# Variants of a minibinder against adenylyl-sulfate kinase

The target is adenylyl-sulfate kinase from Desulfovibrionales.

Target sequence: MSKNPSLSAGRAVWFTGLPGSGKSSISKKVYKRLKEKGAGAVYLQMDERRKVYFPNPAYTPEERKQAYTLFAREGAELAGQGKFVIMDGTAPLKKMRDEARMLINNFAEIHIACSLETAMEREGNRPEGLVMADLYAKALERQKTGKEFPGLGQVIGVDLPFEQDPDAELTIENDDLSLDQAVNKAMNFIASSN

Starting binder sequence: MEYSKNFDRFSPEEQAEMMAAIEAARAIFEIFRQAFIMSGGDPDDFARAAMALPYVISGDPTEENEEEFGPFVRQLKANPDFFAFLKKLQSQ

Folding the sequences together gives this model.
Amino acid sequence: MSKNPSLSAGRAVWFTGLPGSGKSSISKKVYKRLKEKGAGAVYLQMDERRKVYFPNPAYTPEERKQAYTLFAREGAELAGQGKFVIMDGTAPLKKMRDEARMLINNFAEIHIACSLETAMEREGNRPEGLVMADLYAKALERQKTGKEFPGLGQVIGVDLPFEQDPDAELTIENDDLSLDQAVNKAMNFIASSN
Amino acid sequence: MEYSKNFDRFSPEEQAEMMAAIEAARAIFEIFRQAFIMSGGDPDDFARAAMALPYVISGDPTEENEEEFGPFVRQLKANPDFFAFLKKLQSQ
């Protein structure tokens, strides 16, 4: 009879990837499956947390770095209490993820990789929500013309690159996977890495 | 907060930079921690309270988080001392 992961040993798994990579859809479904198994899972999403950290945002690179440091600290506090923390955030600088790694003993990055072309296509079809609609198109237009788009900060993949970590524990190539296939890959990794 | 077993994966320069960033962010959490404790919160619940804070400030939990945090969010929203301290946090 298989056992659920130990609830007394906290851990964190950070799903990273470009906007449009599928990271949030995958991480939410992983979270739901872990909850159904009784794993003591909690879901920590940067787009929601950022509103707490900075209710009057300046949208500067320094503020983004501070936001991800706070995110890492929050994940660490929850893992220290024995929770299974699912962290969802692009975190484009390796150091942002490294801060969580430095605070959390049982930490893993699951990078959801896709081509920029695929990410742009998916974001173009995405309904509005926590992120600005057509963010890639607007970022490319800004780069080309200098036109301003109020509320649009730096767009990862256009204005600055995503820094890959060669030591990330799992990379899921998500250009051609179904949601269930990607979720199964993440769940298999989680089950095998206790 | 103690650093993890992963600390030694990083160069001394990386360690120092990350330690400085982590310490600089501490003050923001300290304001929330003090507001929670002074409003009658149990210190052992602090990390859970921190998780609920976005929903207390900006709205109720999403459907995904309602079971875990919904009752806690509503309990914190009903505490006027907690809101007074949160206003101080939001004025930074």

All structures and binding outcomes described here are computed predictions, not measurements.

## Step 1. A25V

The mutation A25V enlarges a residue in binder helix 1 that rests against target T69 and L70. The predicted verdict is steady binding, and the starting design remains the parent sequence. The valine keeps both contacts and reaches target Q66, while a salt bridge from binder E68 to target K83 is lost. The site appears to accept a little extra bulk without net benefit.

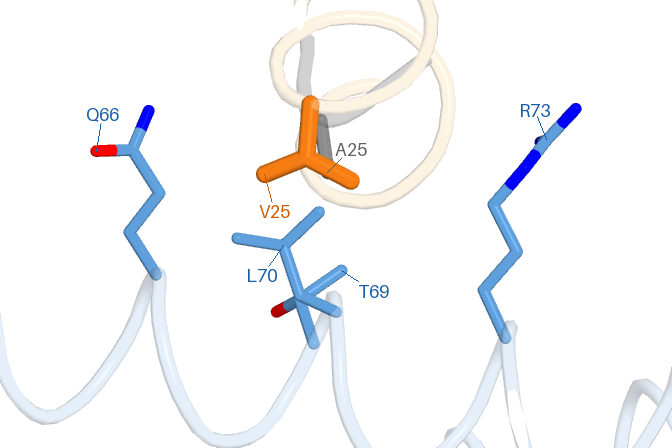
Binder mutation A25V, with the old side chain in gray, the new one in orange, and target Q66, T69, L70 and R73 in blue. Each close-up shows one of several predicted models, with close polar atoms joined by dashes; only those that persist from model to model count as bonds in the text.

## Step 2. I22Y

Binder I22, in helix 1, makes a nonpolar contact with target L103. When I22Y is introduced, the modelled complex is weaker, and isoleucine is retained. The variant cannot be placed reliably on the target, so its contacts are unknown. A large, rigid ring may fit poorly in a space suited to an aliphatic side chain.

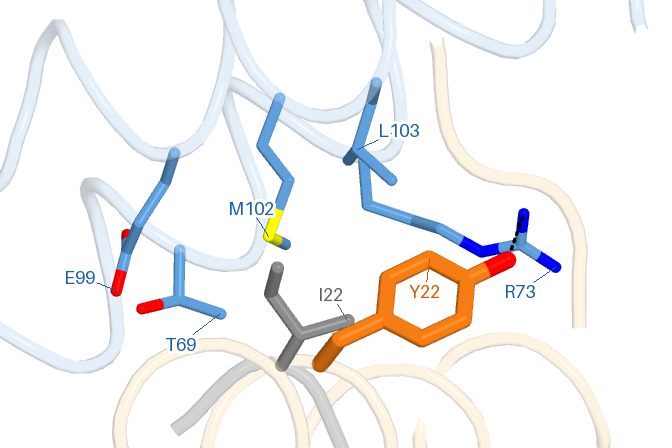
Binder mutation I22Y with target T69, R73, E99, M102 and L103.

## Step 3. F10L

F10L removes an aromatic ring in the binder's N-terminal loop that lies against target D98, R101 and M102. In this variant, predicted recognition of the target is poorer, and the parent sequence stands. No dependable binding geometry emerges. Leucine is also hydrophobic, which suggests that the size or flat face of phenylalanine matters here.

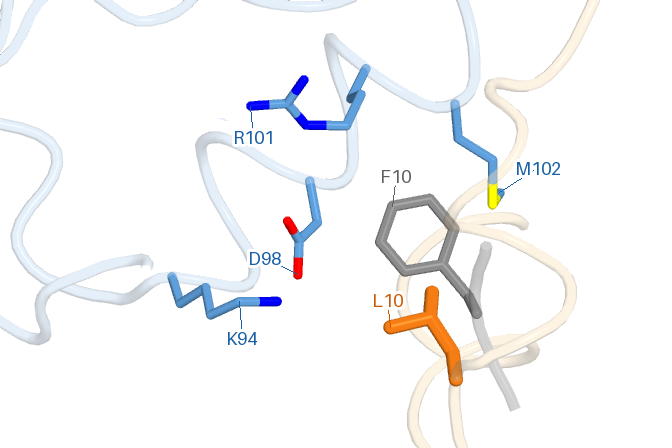
The F10L variant laid onto the parent pose, with target K94, D98, R101 and M102.

## Step 4. Y3M

Binder Y3, in the same loop, contacts target M102 and L103. Under Y3M, binding is predicted to be worse, and the mutation is dropped. The arrangement of the complex is too uncertain to assign new contacts. A flexible methionine may cover this nonpolar patch less effectively than a broad ring.

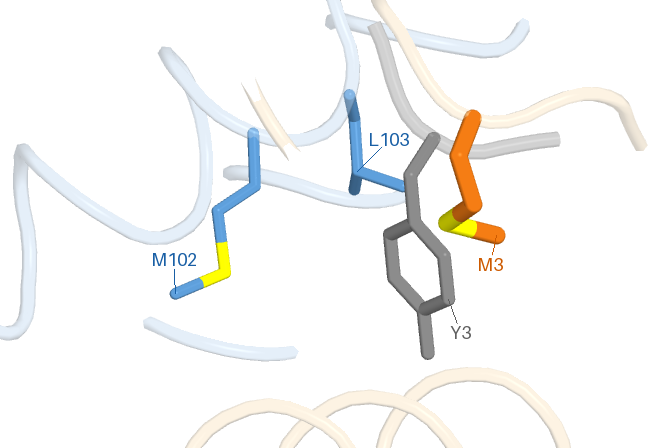
Binder mutation Y3M with target M102 and L103.

## Step 5. I57L

I57L moves the branch point of a side chain in binder helix 2 that touches target V52. Computed binding holds steady, and the parent sequence is unchanged. Leucine meets the same valine, although the salt bridge between binder E68 and target K83 disappears. Either isomer seems able to supply this hydrophobic contact.

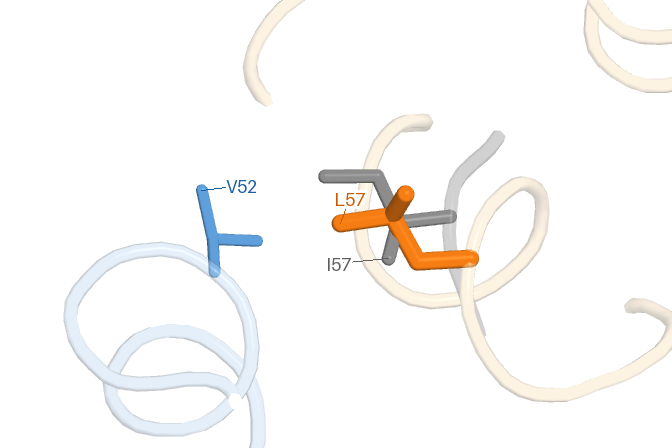
Binder mutation I57L with target V52.

## Step 6. K5N

Binder K5, in the N-terminal loop, lies against target N105 and hydrogen-bonds to it through its own backbone. When K5N is introduced, the complex is predicted to be weaker, so lysine stays. The variant has no well-defined placement. Asparagine could offer the same backbone bond, so that interaction does not explain the decline.

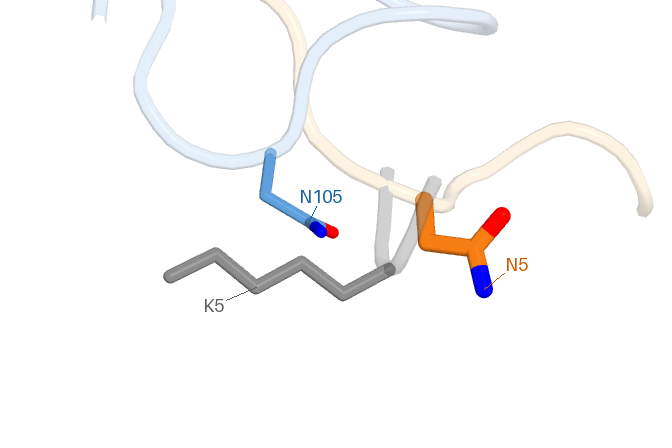
The K5N variant superimposed on the parent pose, with target N105.

## Step 7. A25H

A25H puts an imidazole ring in place of the binder methyl group facing target T69 and L70. In this variant, modelled recognition is poorer, and alanine is kept. New contacts cannot be assigned with confidence. Since valine is tolerated, histidine is probably too large or too polar for this spot between the binder and target helices.

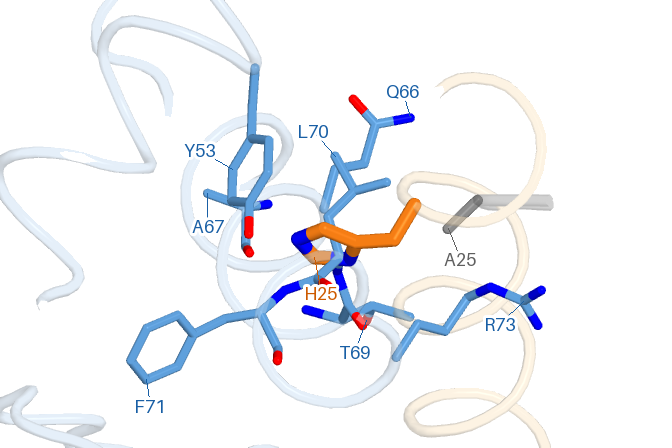
The A25H variant laid onto the parent pose, with target residues including Y53, Q66, T69, L70 and R73.

## Step 8. F10K

F10K substitutes a flexible, positively charged chain for the binder ring that meets target D98, R101 and M102. Under F10K, predicted binding is worse, and the mutation is set aside. No trustworthy model of the complex results. Lysine could in principle pair with target D98, but it might also repel target R101. Taken with F10L, the outcome suggests that loss of the ring is the shared cause.

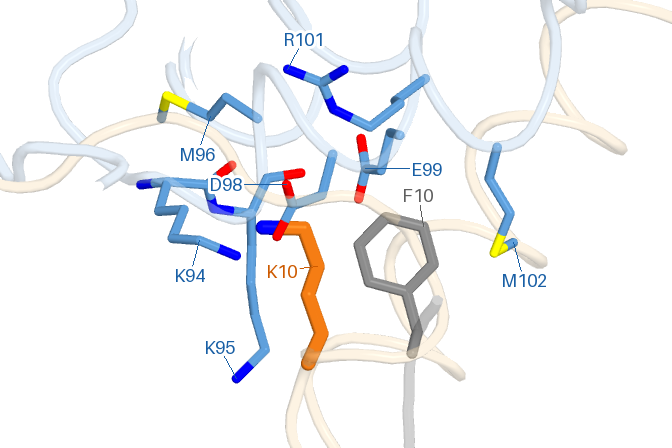
The F10K variant overlaid on the parent pose, with target residues including K95, D98, E99, R101 and M102.

## Step 9. R26D

R26D reverses the charge of a residue in binder helix 1 that only grazes target R73. The verdict is a large improvement in predicted binding, and the variant becomes the parent sequence. Binder D26 forms a salt bridge with target R73. Elsewhere, binder F29 gains contact with target E77, binder R33 approaches the like-charged target R73, and binder E68 loses its bridge to target K83. Turning a repulsive pairing into an attractive one probably outweighs these last two changes.

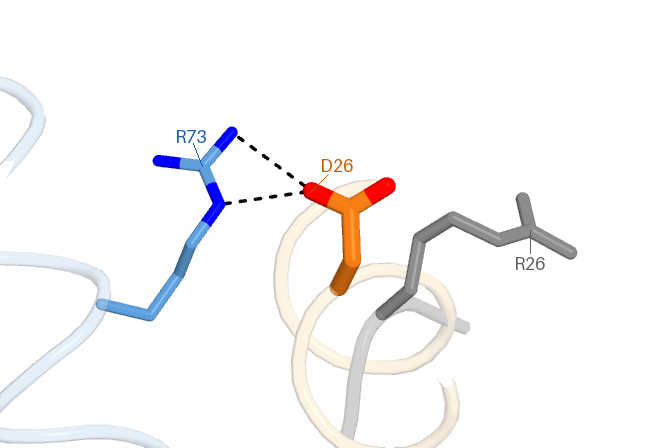
Binder mutation R26D with target R73.

## Step 10. P54S

In the current parent sequence, P54 of binder helix 2 sits against target E48 and R49. When P54S is introduced, the computed complex is weaker, and proline is retained. Serine hydrogen-bonds to target R49 and touches target V52, but binder I57 loses that valine. Binder F29 trades target E77 for L70, while binder F46 and A47 meet target E77. These scattered shifts suggest that proline helps seat helix 2 in a way that the new hydrogen bond cannot replace.

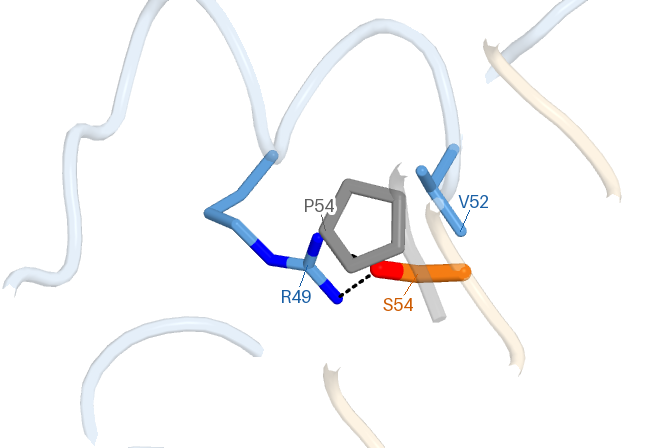
Binder mutation P54S, with the old binder laid onto the new pose and target R49 and V52 shown.

## Step 11. S4Y

S4Y replaces a binder loop serine that hydrogen-bonds to the backbone of target R101 and M102. The serine also shares a main-chain hydrogen bond with target M102 and nestles against target L103, I104 and N105. In the S4Y variant, predicted recognition is poorer, and serine stays. Of these contacts, tyrosine keeps only target L103. Binder Y3 also loses target M102 and L103, although binder M19 gains target M102. The bulky ring probably pushes the loop away from the target backbone.

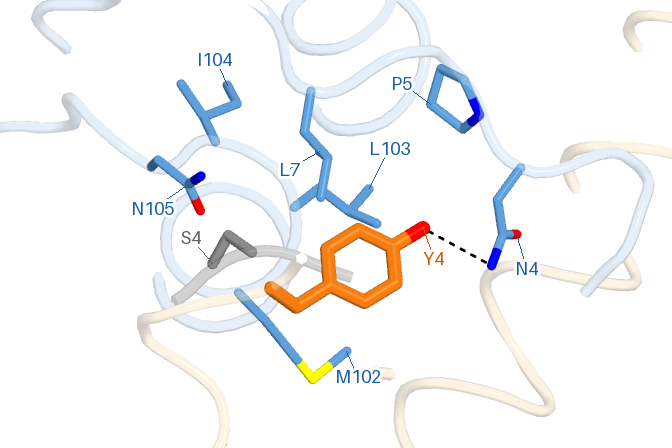
Binder mutation S4Y with target residues including M102, L103, I104 and N105.

## Step 12. R48M

Binder R48, in helix 2, has no consistent contact with the target. Under R48M, modelled binding is better, and the mutation is carried forward to give the parent sequence R26D+R48M. The methionine settles against V42 on a target strand. An uncharged, hydrophobic chain likely suits this nonpolar surface better than a guanidinium group, which is costly to remove from water.

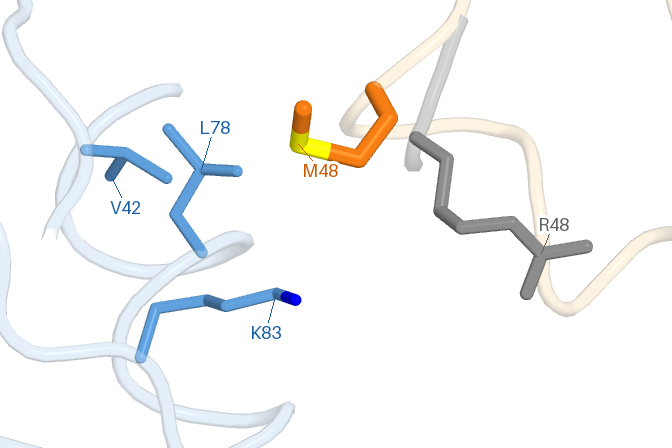
Binder mutation R48M with target V42, L78 and K83.

## Step 13. I22L

I22L is a conservative change at a binder helix 1 position that now contacts target E99, M102 and L103. The predicted verdict is essentially unchanged binding, and the mutation is not adopted. Leucine keeps these neighbours and adds target T69, while target R73 gains packing from binder D26 and a salt bridge from binder E30. The added contacts bring no clear advantage. Alongside I22Y, this points to a preference for a medium-sized aliphatic residue.

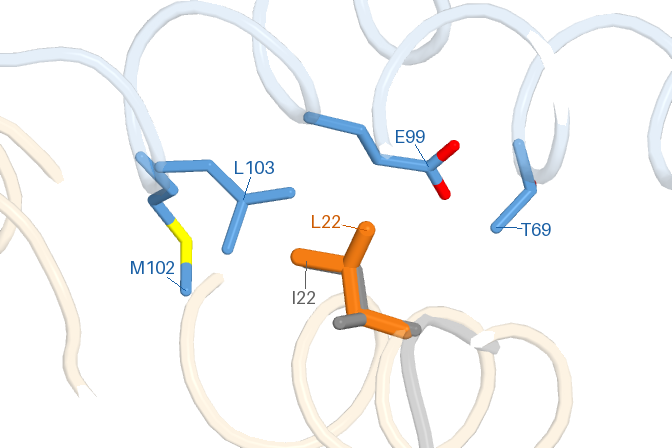
Binder mutation I22L with target T69, E99, M102 and L103.

## Step 14. S4M

S4M removes the binder hydroxyl that bonds to the backbone of target R101 and M102, beside target L103 to N105. When it is introduced, the complex is predicted to be weaker, and the parent sequence stands. Methionine only brushes target M102, L103 and N105. Binder Y3 again loses its contacts and binder I22 loses target E99, while binder M19 gains target M102. The resemblance to S4Y suggests that even a flexible chain cannot stand in for a small hydrogen-bonding one.

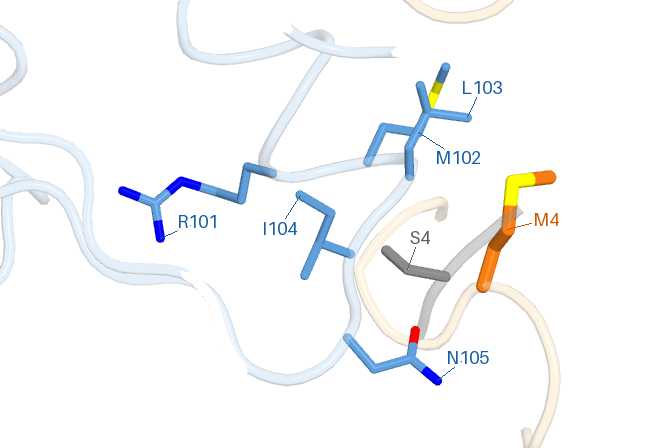
Binder mutation S4M with target R101, M102, L103, I104 and N105.

## Step 15. F29R

F29R places a positive charge in binder helix 1, where phenylalanine lies against target R73, E74 and E77. In this variant, predicted recognition is better, and the mutation joins the parent sequence. Arginine forms salt bridges with target E74 and E77, hydrogen-bonds to target Y53, and runs alongside target L70 and R73. Binder I28 and F32 gain contact with target Y53, and binder D26 with target R73, whereas binder I22 loses target E99 and M102. Arginine probably complements the glutamates better than a ring can, while its long stem preserves packing.

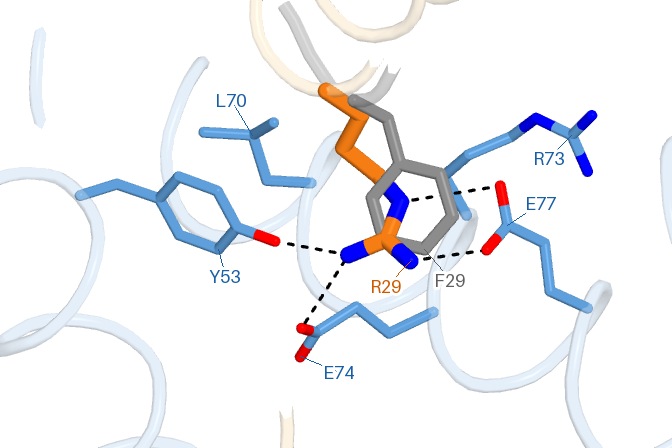
Binder mutation F29R with target Y53, L70, R73, E74 and E77.

## Step 16. R9G

Binder R9, in the N-terminal loop, sits close to the like charge of target R101. Under R9G, computed binding is far worse, and arginine is kept. The variant finds no reliable position on the target. The contacts do not explain the loss, since removing a repulsion would be expected to help. One possibility is that glycine makes the loop too flexible to hold its binding shape.

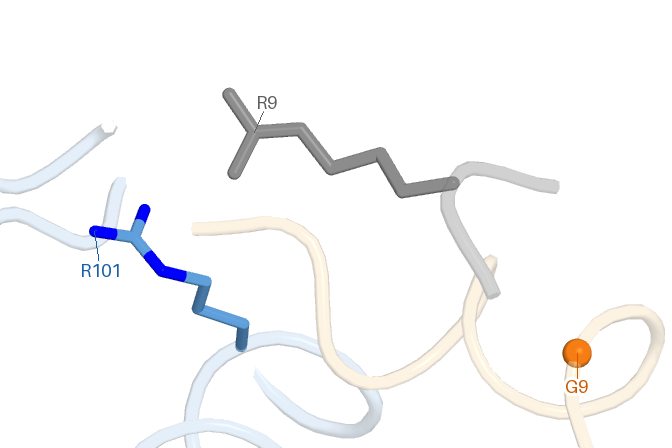
The R9G variant laid onto the parent pose, with target R101.

## Step 17. S4V

S4V puts a small, branched, nonpolar residue in place of the binder serine bonded to the backbone of target R101 and M102. The verdict is a large drop in predicted binding, and the mutation is discarded. The bound geometry is too uncertain to describe. Like tyrosine and methionine, valine is bulkier than serine and lacks a hydroxyl close to the main chain, which plausibly accounts for all three outcomes.

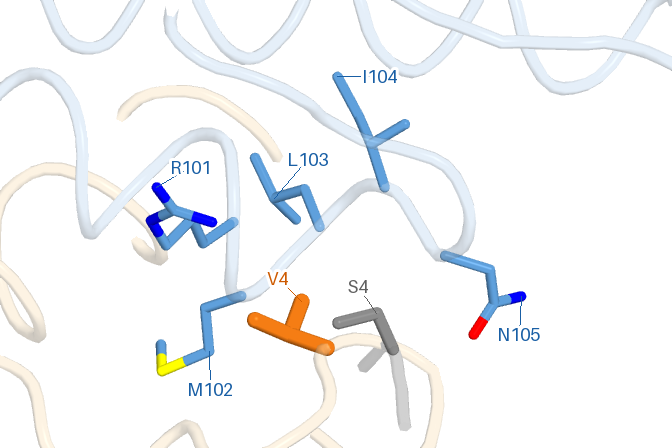
The S4V variant superimposed on the parent pose, with target R101, M102, L103, I104 and N105.

## Highest-ranked design

The best variant is R26D+R48M+F29R. It is predicted to bind far better than the starting design, and its interface is modelled with confidence.

Final binder sequence: MEYSKNFDRFSPEEQAEMMAAIEAADAIREIFRQAFIMSGGDPDDFAMAAMALPYVISGDPTEENEEEFGPFVRQLKANPDFFAFLKKLQSQ

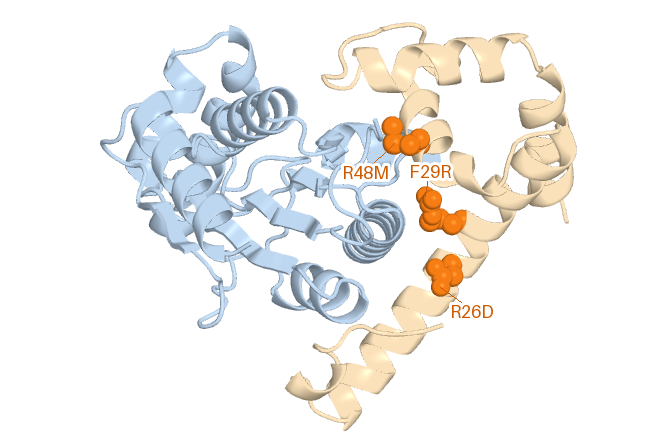
The whole final complex, with the target in pale blue, the binder in pale orange, and side chains that differ from the start as orange spheres.

## What the predictions favor

Along binder helix 1, the predictions favor charges matched to individual target residues: aspartate at position 26 for target R73, and arginine at position 29 for target E74, E77 and Y53. In binder helix 2, they favor a hydrophobic methionine at position 48, which in the final model joins binder M51 against target V42 and L78. Proline is preferred to serine at binder position 54.

The binder's N-terminal loop appears to carry the interface around target R101 to N105, and every mutation tried there lowers predicted binding. The favored loop has a small hydrogen-bonding serine at position 4, aromatic rings at 3 and 10, lysine at 5 and arginine at 9. There is more latitude at the binder's aliphatic contacts, with isoleucine or leucine accepted at 22 and 57, and alanine or valine at 25.

The predictions argue against bulky rings at binder positions 22 and 25, larger side chains at 4, loss of the loop's aromatic rings at 3 and 10, and glycine at 9, even though it removes an apparent charge conflict.